# Substitutions in a minibinder against a DUF5615 protein

Target, a bacterial DUF5615 domain-containing protein: MAKLLLDANLSWRLVAKVKLHFEDCLHVDSIGLTIPAKDVDIWNYAFASHFIIVTNDEDFLDFVNVKGFPPKVVLLRTGNQSNPYIEQLLVKHKADIQALSESKEYGVLELF

Starting minibinder, 63 residues: NDPNRIDIRLLKPYRLPGDNYYYIVEVPIVYGDDGKLELVRPPTATRVPIEELEERVRRLLRQ

Predicted complex (target, then binder):
Amino acid sequence: MAKLLLDANLSWRLVAKVKLHFEDCLHVDSIGLTIPAKDVDIWNYAFASHFIIVTNDEDFLDFVNVKGFPPKVVLLRTGNQSNPYIEQLLVKHKADIQALSESKEYGVLELF
Amino acid sequence: NDPNRIDIRLLKPYRLPGDNYYYIVEVPIVYGDDGKLELVRPPTATRVPIEELEERVRRLLRQ
């Protein structure tokens, strides 16, 4: 099962609902980093703690393309959406996220 | 019904020896009616000059 780390642009209110469907879920504001956290510190935390970064920020694609993976990245391509929509989207794609976590070939999963 | 619909897309980076580009392979996928994953179109690769992408990352590290 995958562990998800939600980027700052996603609501911390998603954590409890998303955690019901995954091994763990945390929000970047709750992991002991400065607020707002630097992208590099989020990256390093996810690497060390084995989280998949969930974000709508394309800057994390640049990190994967240059630094490789892990960590893996789930990139939301949906535009601005409600918390229930984002929860439903992540749950809908649980199997895809699990496959990403296990993949040796792919480092990024984009959700539309 | 959108014939260009994509449900998910998988990405992997790679480089070719002696080449000055990062390549990013994109695999666009839709769920068919039976729940099976189907390619929307053949995988493609886009490319970014090495120096451009590494400078973007250096800028992010300085934030």
């Amino acid at each position: 099962m995958a562990k998800l780390l939600l980027d700052a642009n996603l609501s911390w209110r998603l954590v409890a609902k998303v955690k019901l469907h995954f091994e763990d879920c945390l929000h970047v504001d709750s992991i002991g980093l400065t607020i707002p956290a630097k992208d590099v510190d989020i990256w390093n935390y996810a690497f060390a703690s084995h989280f998949i970064i969930v974000t709508n920020d394309e800057d994390f694609l640049d990190f994967v393309n240059v630094k490789g993976f892990p960590p893996k990245v789930v990139l939301l391509r949906t535009g601005n959406q409600s918390n229930p929509y984002i929860e439903q989207l992540l749950v809908k794609h649980k199997a895809d996220i699990q496959a990403l976590s296990e993949s040796k070939e792919y480092g990024v999963l984009e959700l539309f | 019904n959108d014939p260009n619909r994509i449900d998910i897309r998988l990405l992997k980076p790679y480089r070719l020896p002696g080449d000055n580009y990062y390549y990013i392979v994109e695999v666009p996928i839709v769920y068919g009616d039976d729940g099976k994953l189907e390619l929307v179109r053949p995988p493609t690769a886009t490319r970014v000059p090495i120096e451009e992408l590494e400078e973007r990352v250096r800028r992010l590290l300085r934030q």

The site had two parts. Along one, the binder's first strand formed backbone hydrogen bonds with the target segment from Gly107 to Phe112. Along the other, the binder's helix lay against a helical patch of the target that included Asp62, Phe63, Asn65 and Val66.

All structures and outcomes here were computed rather than measured, and real binding may differ. Each candidate was made from, and compared with, the best design so far, called the parent.

## 1. Leu11 to Phe

With Leu11 to Phe in place, predicted binding was weaker than for the parent. In the first strand, both side chains rested against target Leu61, Val108 and Glu110, but with Phe the backbone hydrogen bond to target Gly107 was missing. Binder Ile8, Leu53 and Glu54 also lost contact with target Asp96, Asn65 and Val66, respectively. The ring may have fitted this surface poorly, and Leu11 was retained.

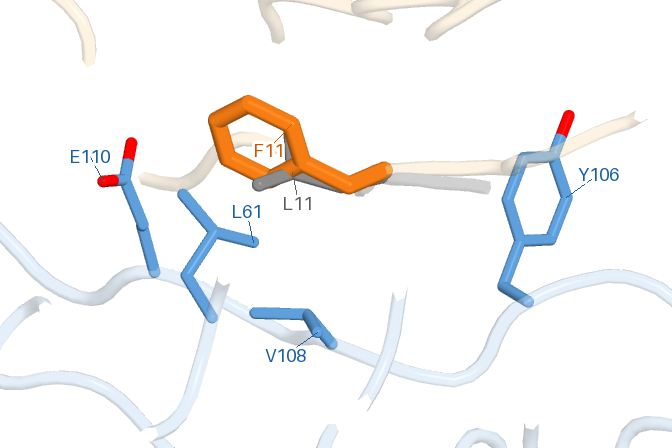
Leu11 to Phe, with the old side chain in gray, the new one in orange, and target Leu61, Tyr106, Val108 and Glu110 in blue. These views use one predicted model apiece and draw its polar contacts as dashes; the text goes by what most predictions agree on, which may be fewer bonds.

## 2. Pro13 to Thr

In terms of predicted binding, Pro13 to Thr was a large improvement over the parent. Proline, in the first strand, had touched target Val64 and Asn65. Threonine gave up Val64 but stayed against Asn65 and formed a hydrogen bond with it. That bond probably contributed, as may threonine's greater suitability for a strand. This candidate became the parent.

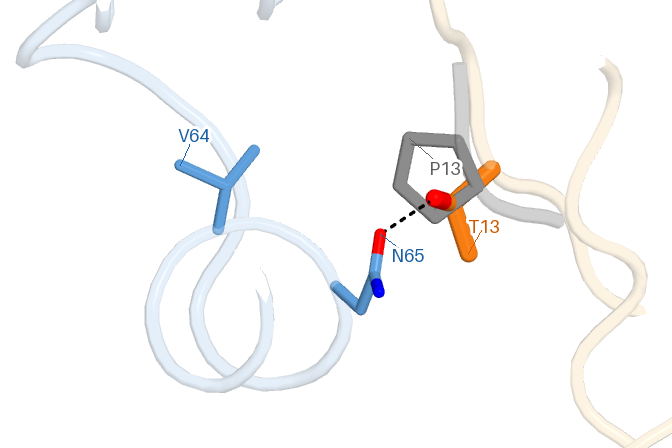
Pro13 to Thr, shown with target Val64 and Asn65.

## 3. Lys12 to Leu

Carrying Lys12 to Leu, the binder was predicted to bind much like the parent. This first-strand position still touched target Glu105 and Tyr106, but its salt bridge to Glu105 disappeared. So did the contacts of binder Leu10 with target Leu109 and binder Val27 with target Tyr106, along with the backbone bond from binder Leu11 to target Gly107. The contacts did not explain why these losses cost so little. Lys12 stayed.

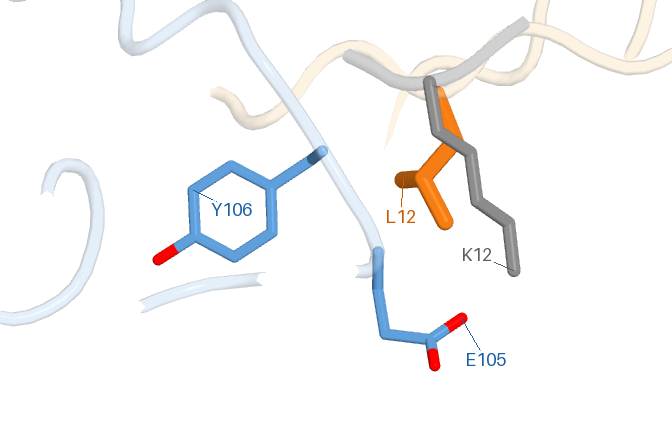
Lys12 to Leu, beside target Glu105 and Tyr106.

## 4. Arg56 to Ala

Computed affinity after Arg56 to Ala stood below that of the parent. From the binder's helix, arginine had formed a salt bridge with target Asp62, which alanine scarcely reached. Leaving that carboxylate without its polar partner was the likely cost, and the substitution was dropped.

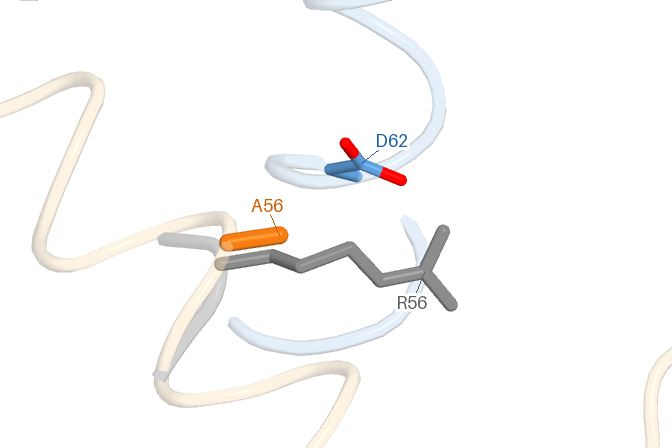
Arg56 to Ala, shown with target Asp62.

## 5. Thr13 to Leu

Thr13 to Leu was tried, and predicted affinity worsened sharply. Leucine still lay against target Asn65, but its hydrocarbon side chain could not form a hydrogen bond to the amide. Since both proline and leucine fared far worse than threonine, simply removing proline seemed insufficient to explain the earlier gain. Threonine's hydroxyl, perhaps with its compact, branched shape, was the likelier cause. Thr13 was kept.

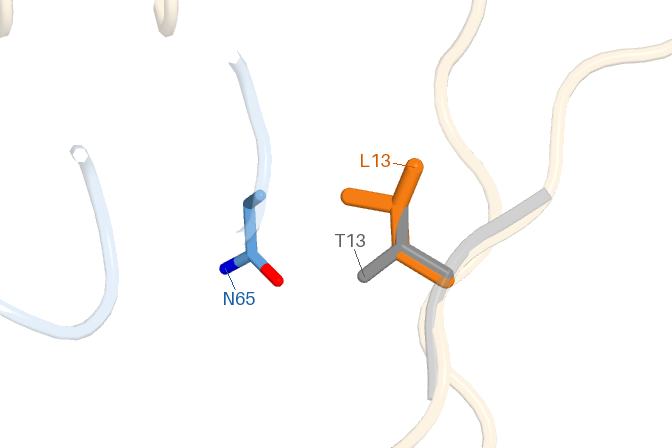
Thr13 to Leu, beside target Asn65.

## 6. Leu11 to Arg

With Leu11 to Arg in place, modelled binding was about the same as for the parent. Arginine preserved the backbone bonds and the packing against target Leu61, Val108 and Glu110, and it added a salt bridge to Glu110. However, its positive charge lay near target Arg77, while binder Glu26 came close to the similarly charged target Glu110. Attraction and repulsion may have cancelled. The parent was unchanged.

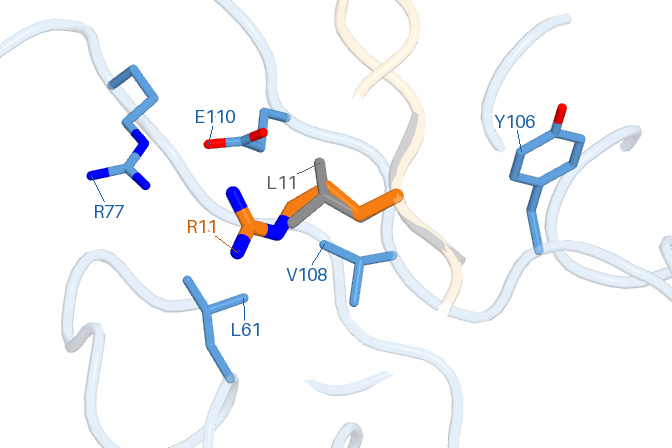
Leu11 to Arg, among target Leu61, Arg77, Tyr106, Val108 and Glu110.

## 7. Asp7 to Asn

For predicted binding, Asp7 to Asn was a step backward from the parent. Early in the first strand, either residue made the same backbone hydrogen bond with target Phe112, so the contacts offered no explanation. The negative charge may have helped through longer-range attraction or by stabilizing the binder itself. Asp7 was retained.

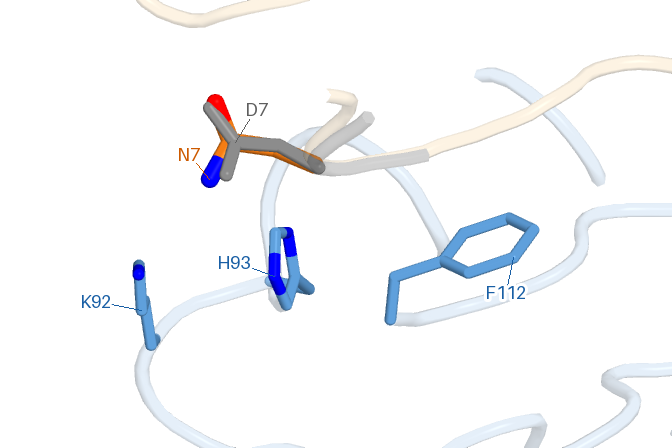
Asp7 to Asn, shown with target Lys92, His93 and Phe112.

## 8. Leu11 to Phe alongside Thr13

Carrying Leu11 to Phe, now in the Thr13 background, the binder was expected to bind worse than the parent. This time the backbone bonds to target Gly107 and Val108 both survived, as did the side-chain contacts. The bond lost in candidate 1 therefore could not explain both results. Possibly the site accommodated flexible chains such as leucine and arginine more easily than a rigid ring. Leu11 again stayed.

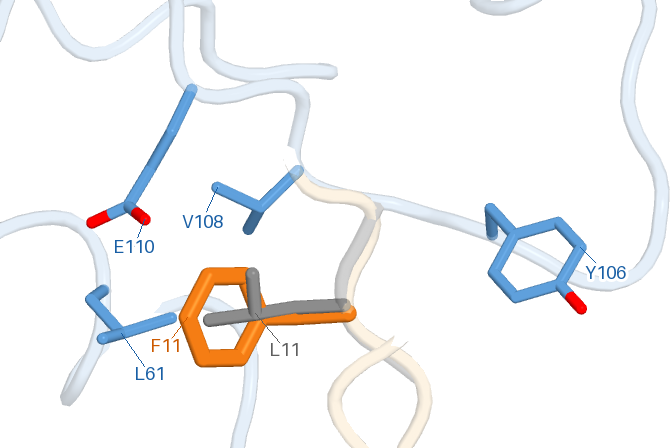
Leu11 to Phe, among target Leu61, Tyr106, Val108 and Glu110.

## 9. Leu61 to Glu

After the binder substitution Leu61 to Glu, predicted affinity stood above that of the parent. Near the end of the binder's helix, leucine had rested on target Val40 and Phe63. Glutamate kept those contacts and added a salt bridge to target Lys67. Its methylene groups apparently supplied enough nonpolar surface while its carboxylate engaged the neighbouring positive charge. This candidate, with Thr13 and Glu61, became the parent.

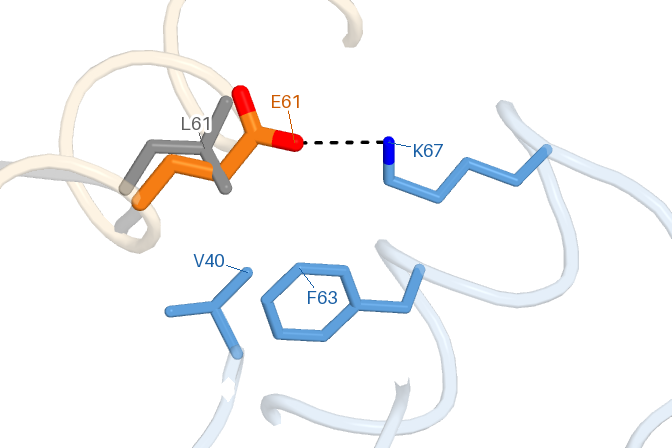
Binder Leu61 to Glu, shown with target Val40, Phe63 and Lys67.

## 10. Ala45 to Thr

Ala45 to Thr came next, and computed affinity was maintained. The position lay in the binder's fourth strand, where neither residue made a consistent contact with the target, which probably explained the indifference. The substitution was not carried forward.

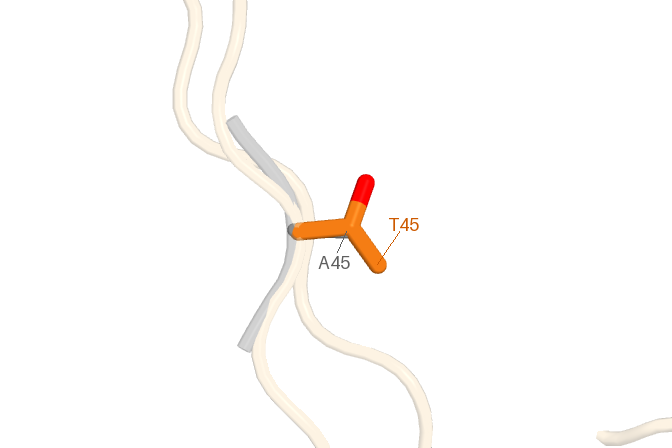
Ala45 to Thr, with no target residue near enough to be drawn.

## 11. Arg56 to His

With Arg56 to His in place, predicted binding roughly matched that of the parent. Histidine replaced the salt bridge to target Asp62 with a hydrogen bond and close packing, while binder Tyr31 lost a contact it had with target His93 in the parent. Set beside the alanine result, this suggested that a hydrogen bond could stand in for the charge pair. Arg56 remained.

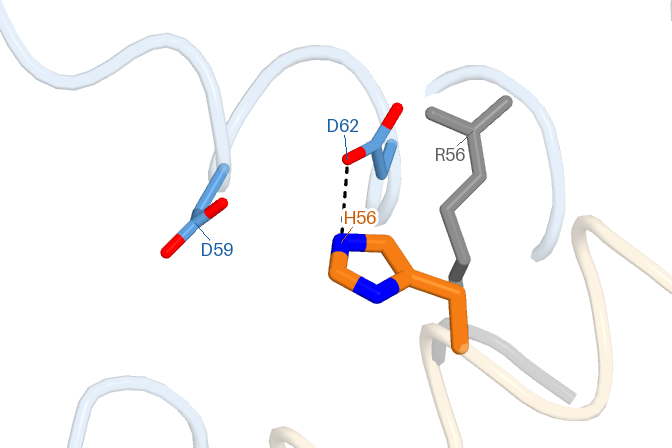
Arg56 to His, beside target Asp59 and Asp62.

## 12. Arg56 to Gln

In terms of modelled binding, Arg56 to Gln was neither a gain nor a loss. Like histidine, glutamine lay against target Asp62 and hydrogen-bonded to it, and binder Tyr31 again parted from target His93. Because glutamine is uncharged, it strengthened the inference that a polar group with enough reach sufficed here. The parent was kept.

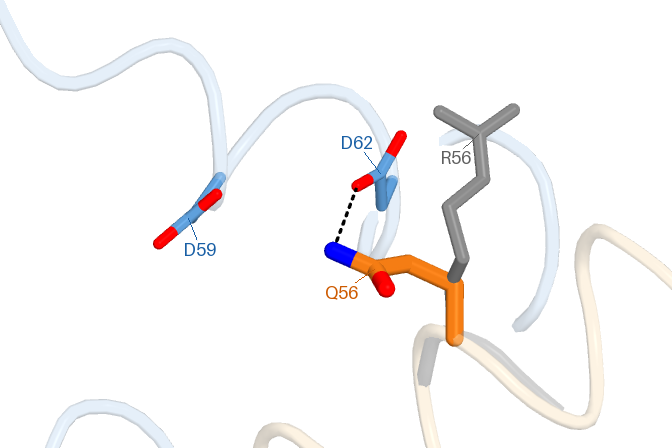
Arg56 to Gln, beside target Asp59 and Asp62.

## 13. Ile6 to Arg

Carrying Ile6 to Arg, the binder was predicted to bind about as well as the parent. In the loop before the first strand, isoleucine had leaned on target Phe112. Arginine instead met target Lys92 and His93 and formed a salt bridge with target Asp96, while binder Tyr31 lost its His93 contact. One set of interactions seemed to have been traded for another of similar worth. Ile6 stayed.

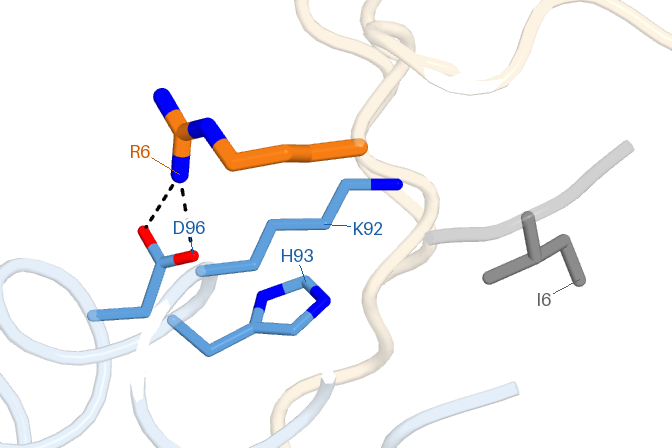
Ile6 to Arg, with the old binder superimposed on the new pose, near target Lys92, His93 and Asp96.

## 14. Ile24 to Val

Expected affinity after Ile24 to Val stood level with that of the parent. Isoleucine in the second strand had packed against target Asn65, whereas the shorter valine only grazed it. Binder Tyr31 meanwhile shifted its packing from target His93 to Asp96. The extra carbon of isoleucine appeared to matter little, and valine was not adopted.

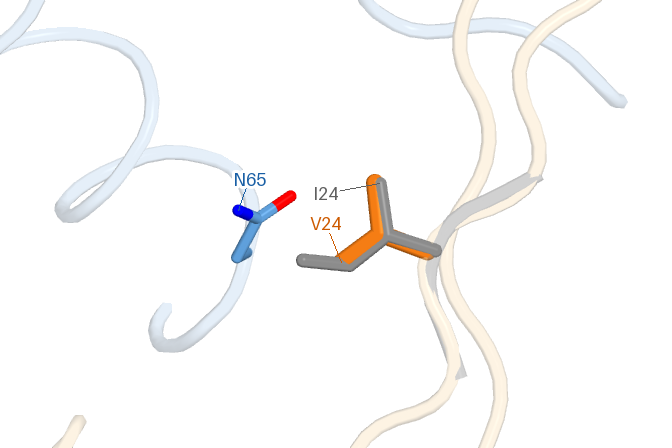
Ile24 to Val, shown with target Asn65.

## 15. Asn1 to Gln

Asn1 to Gln was tried, and predicted affinity held steady. Neither amide at the binder's amino terminus had a lasting contact with the target, so lengthening the side chain presumably had little to act on. Binder Tyr31 lost its contact with target His93, again without evident cost. Asn1 was retained.

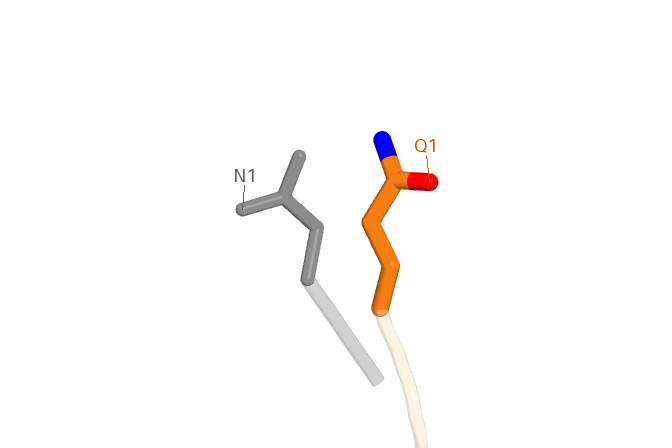
Asn1 to Gln, with the old binder superimposed on the new pose and no target residue close enough to show.

## 16. Gln63 to Lys

With Gln63 to Lys in place, computed binding was much the same as for the parent. At the binder's carboxyl terminus, glutamine had only brushed target Lys38, and lysine brushed both that residue and target Asp59. The new charge formed no salt bridge and was probably too peripheral to matter. Gln63 stayed.

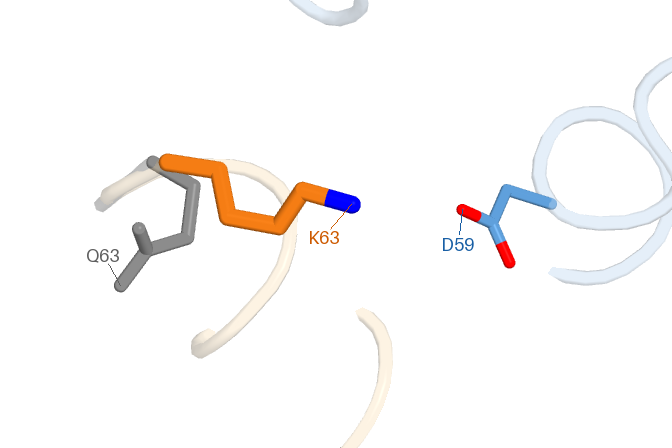
Gln63 to Lys, near target Asp59.

## 17. Leu60 to Gly

For predicted binding, Leu60 to Gly brought neither gain nor loss. Leucine in the helix had packed against target Asp59 and Phe63, while glycine made only glancing contact with target Asp39 and Phe63. Binder Arg56 gained packing against target Asp62, as did binder Tyr31 against target Asp96, although binder Glu26 approached the like charge of target Glu110. The new packing may have compensated, or leucine may have contributed little. The parent was kept.

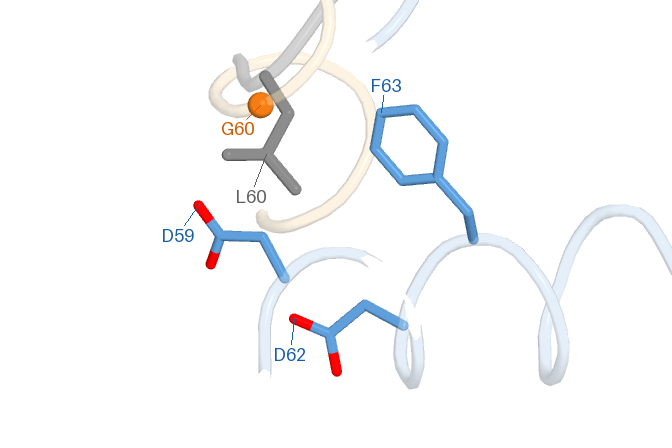
Leu60 to Gly, shown with target Asp59, Asp62 and Phe63.

## The best design and what the target favored

Candidate 9, combining Pro13 to Thr with Leu61 to Glu, was the best design and was predicted to bind far better than the start, through a confidently modelled interface.

Its sequence was: NDPNRIDIRLLKTYRLPGDNYYYIVEVPIVYGDDGKLELVRPPTATRVPIEELEERVRRLERQ

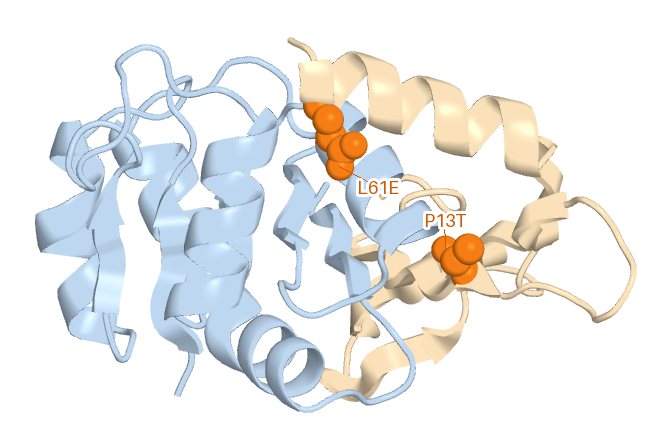
The whole final complex, with the target in pale blue, the binder in pale orange, and the substituted Thr13 and Glu61 side chains as orange spheres.

The predictions favored a binder whose first strand paired with the target's backbone through positions 7, 9 and 11. Nonpolar side chains lined the interface, with binder Ile8 and Leu10 against target Leu109, and binder Leu53 and Val57 against the helical patch, although these four were never varied.

The clearest preference was for threonine at binder position 13, apparently as a small hydrogen-bonding partner for target Asn65. Binder position 61 did better with glutamate, which could both pack and pair with target Lys67. At binder position 56, the predictions favored a polar side chain able to reach target Asp62, whether Arg, His or Gln. Binder position 11 accepted Leu or Arg, and position 7 did better with Asp.

The binder residues to avoid, by the same predictions, were Pro or Leu at 13, Phe at 11, Ala at 56 and Asn at 7.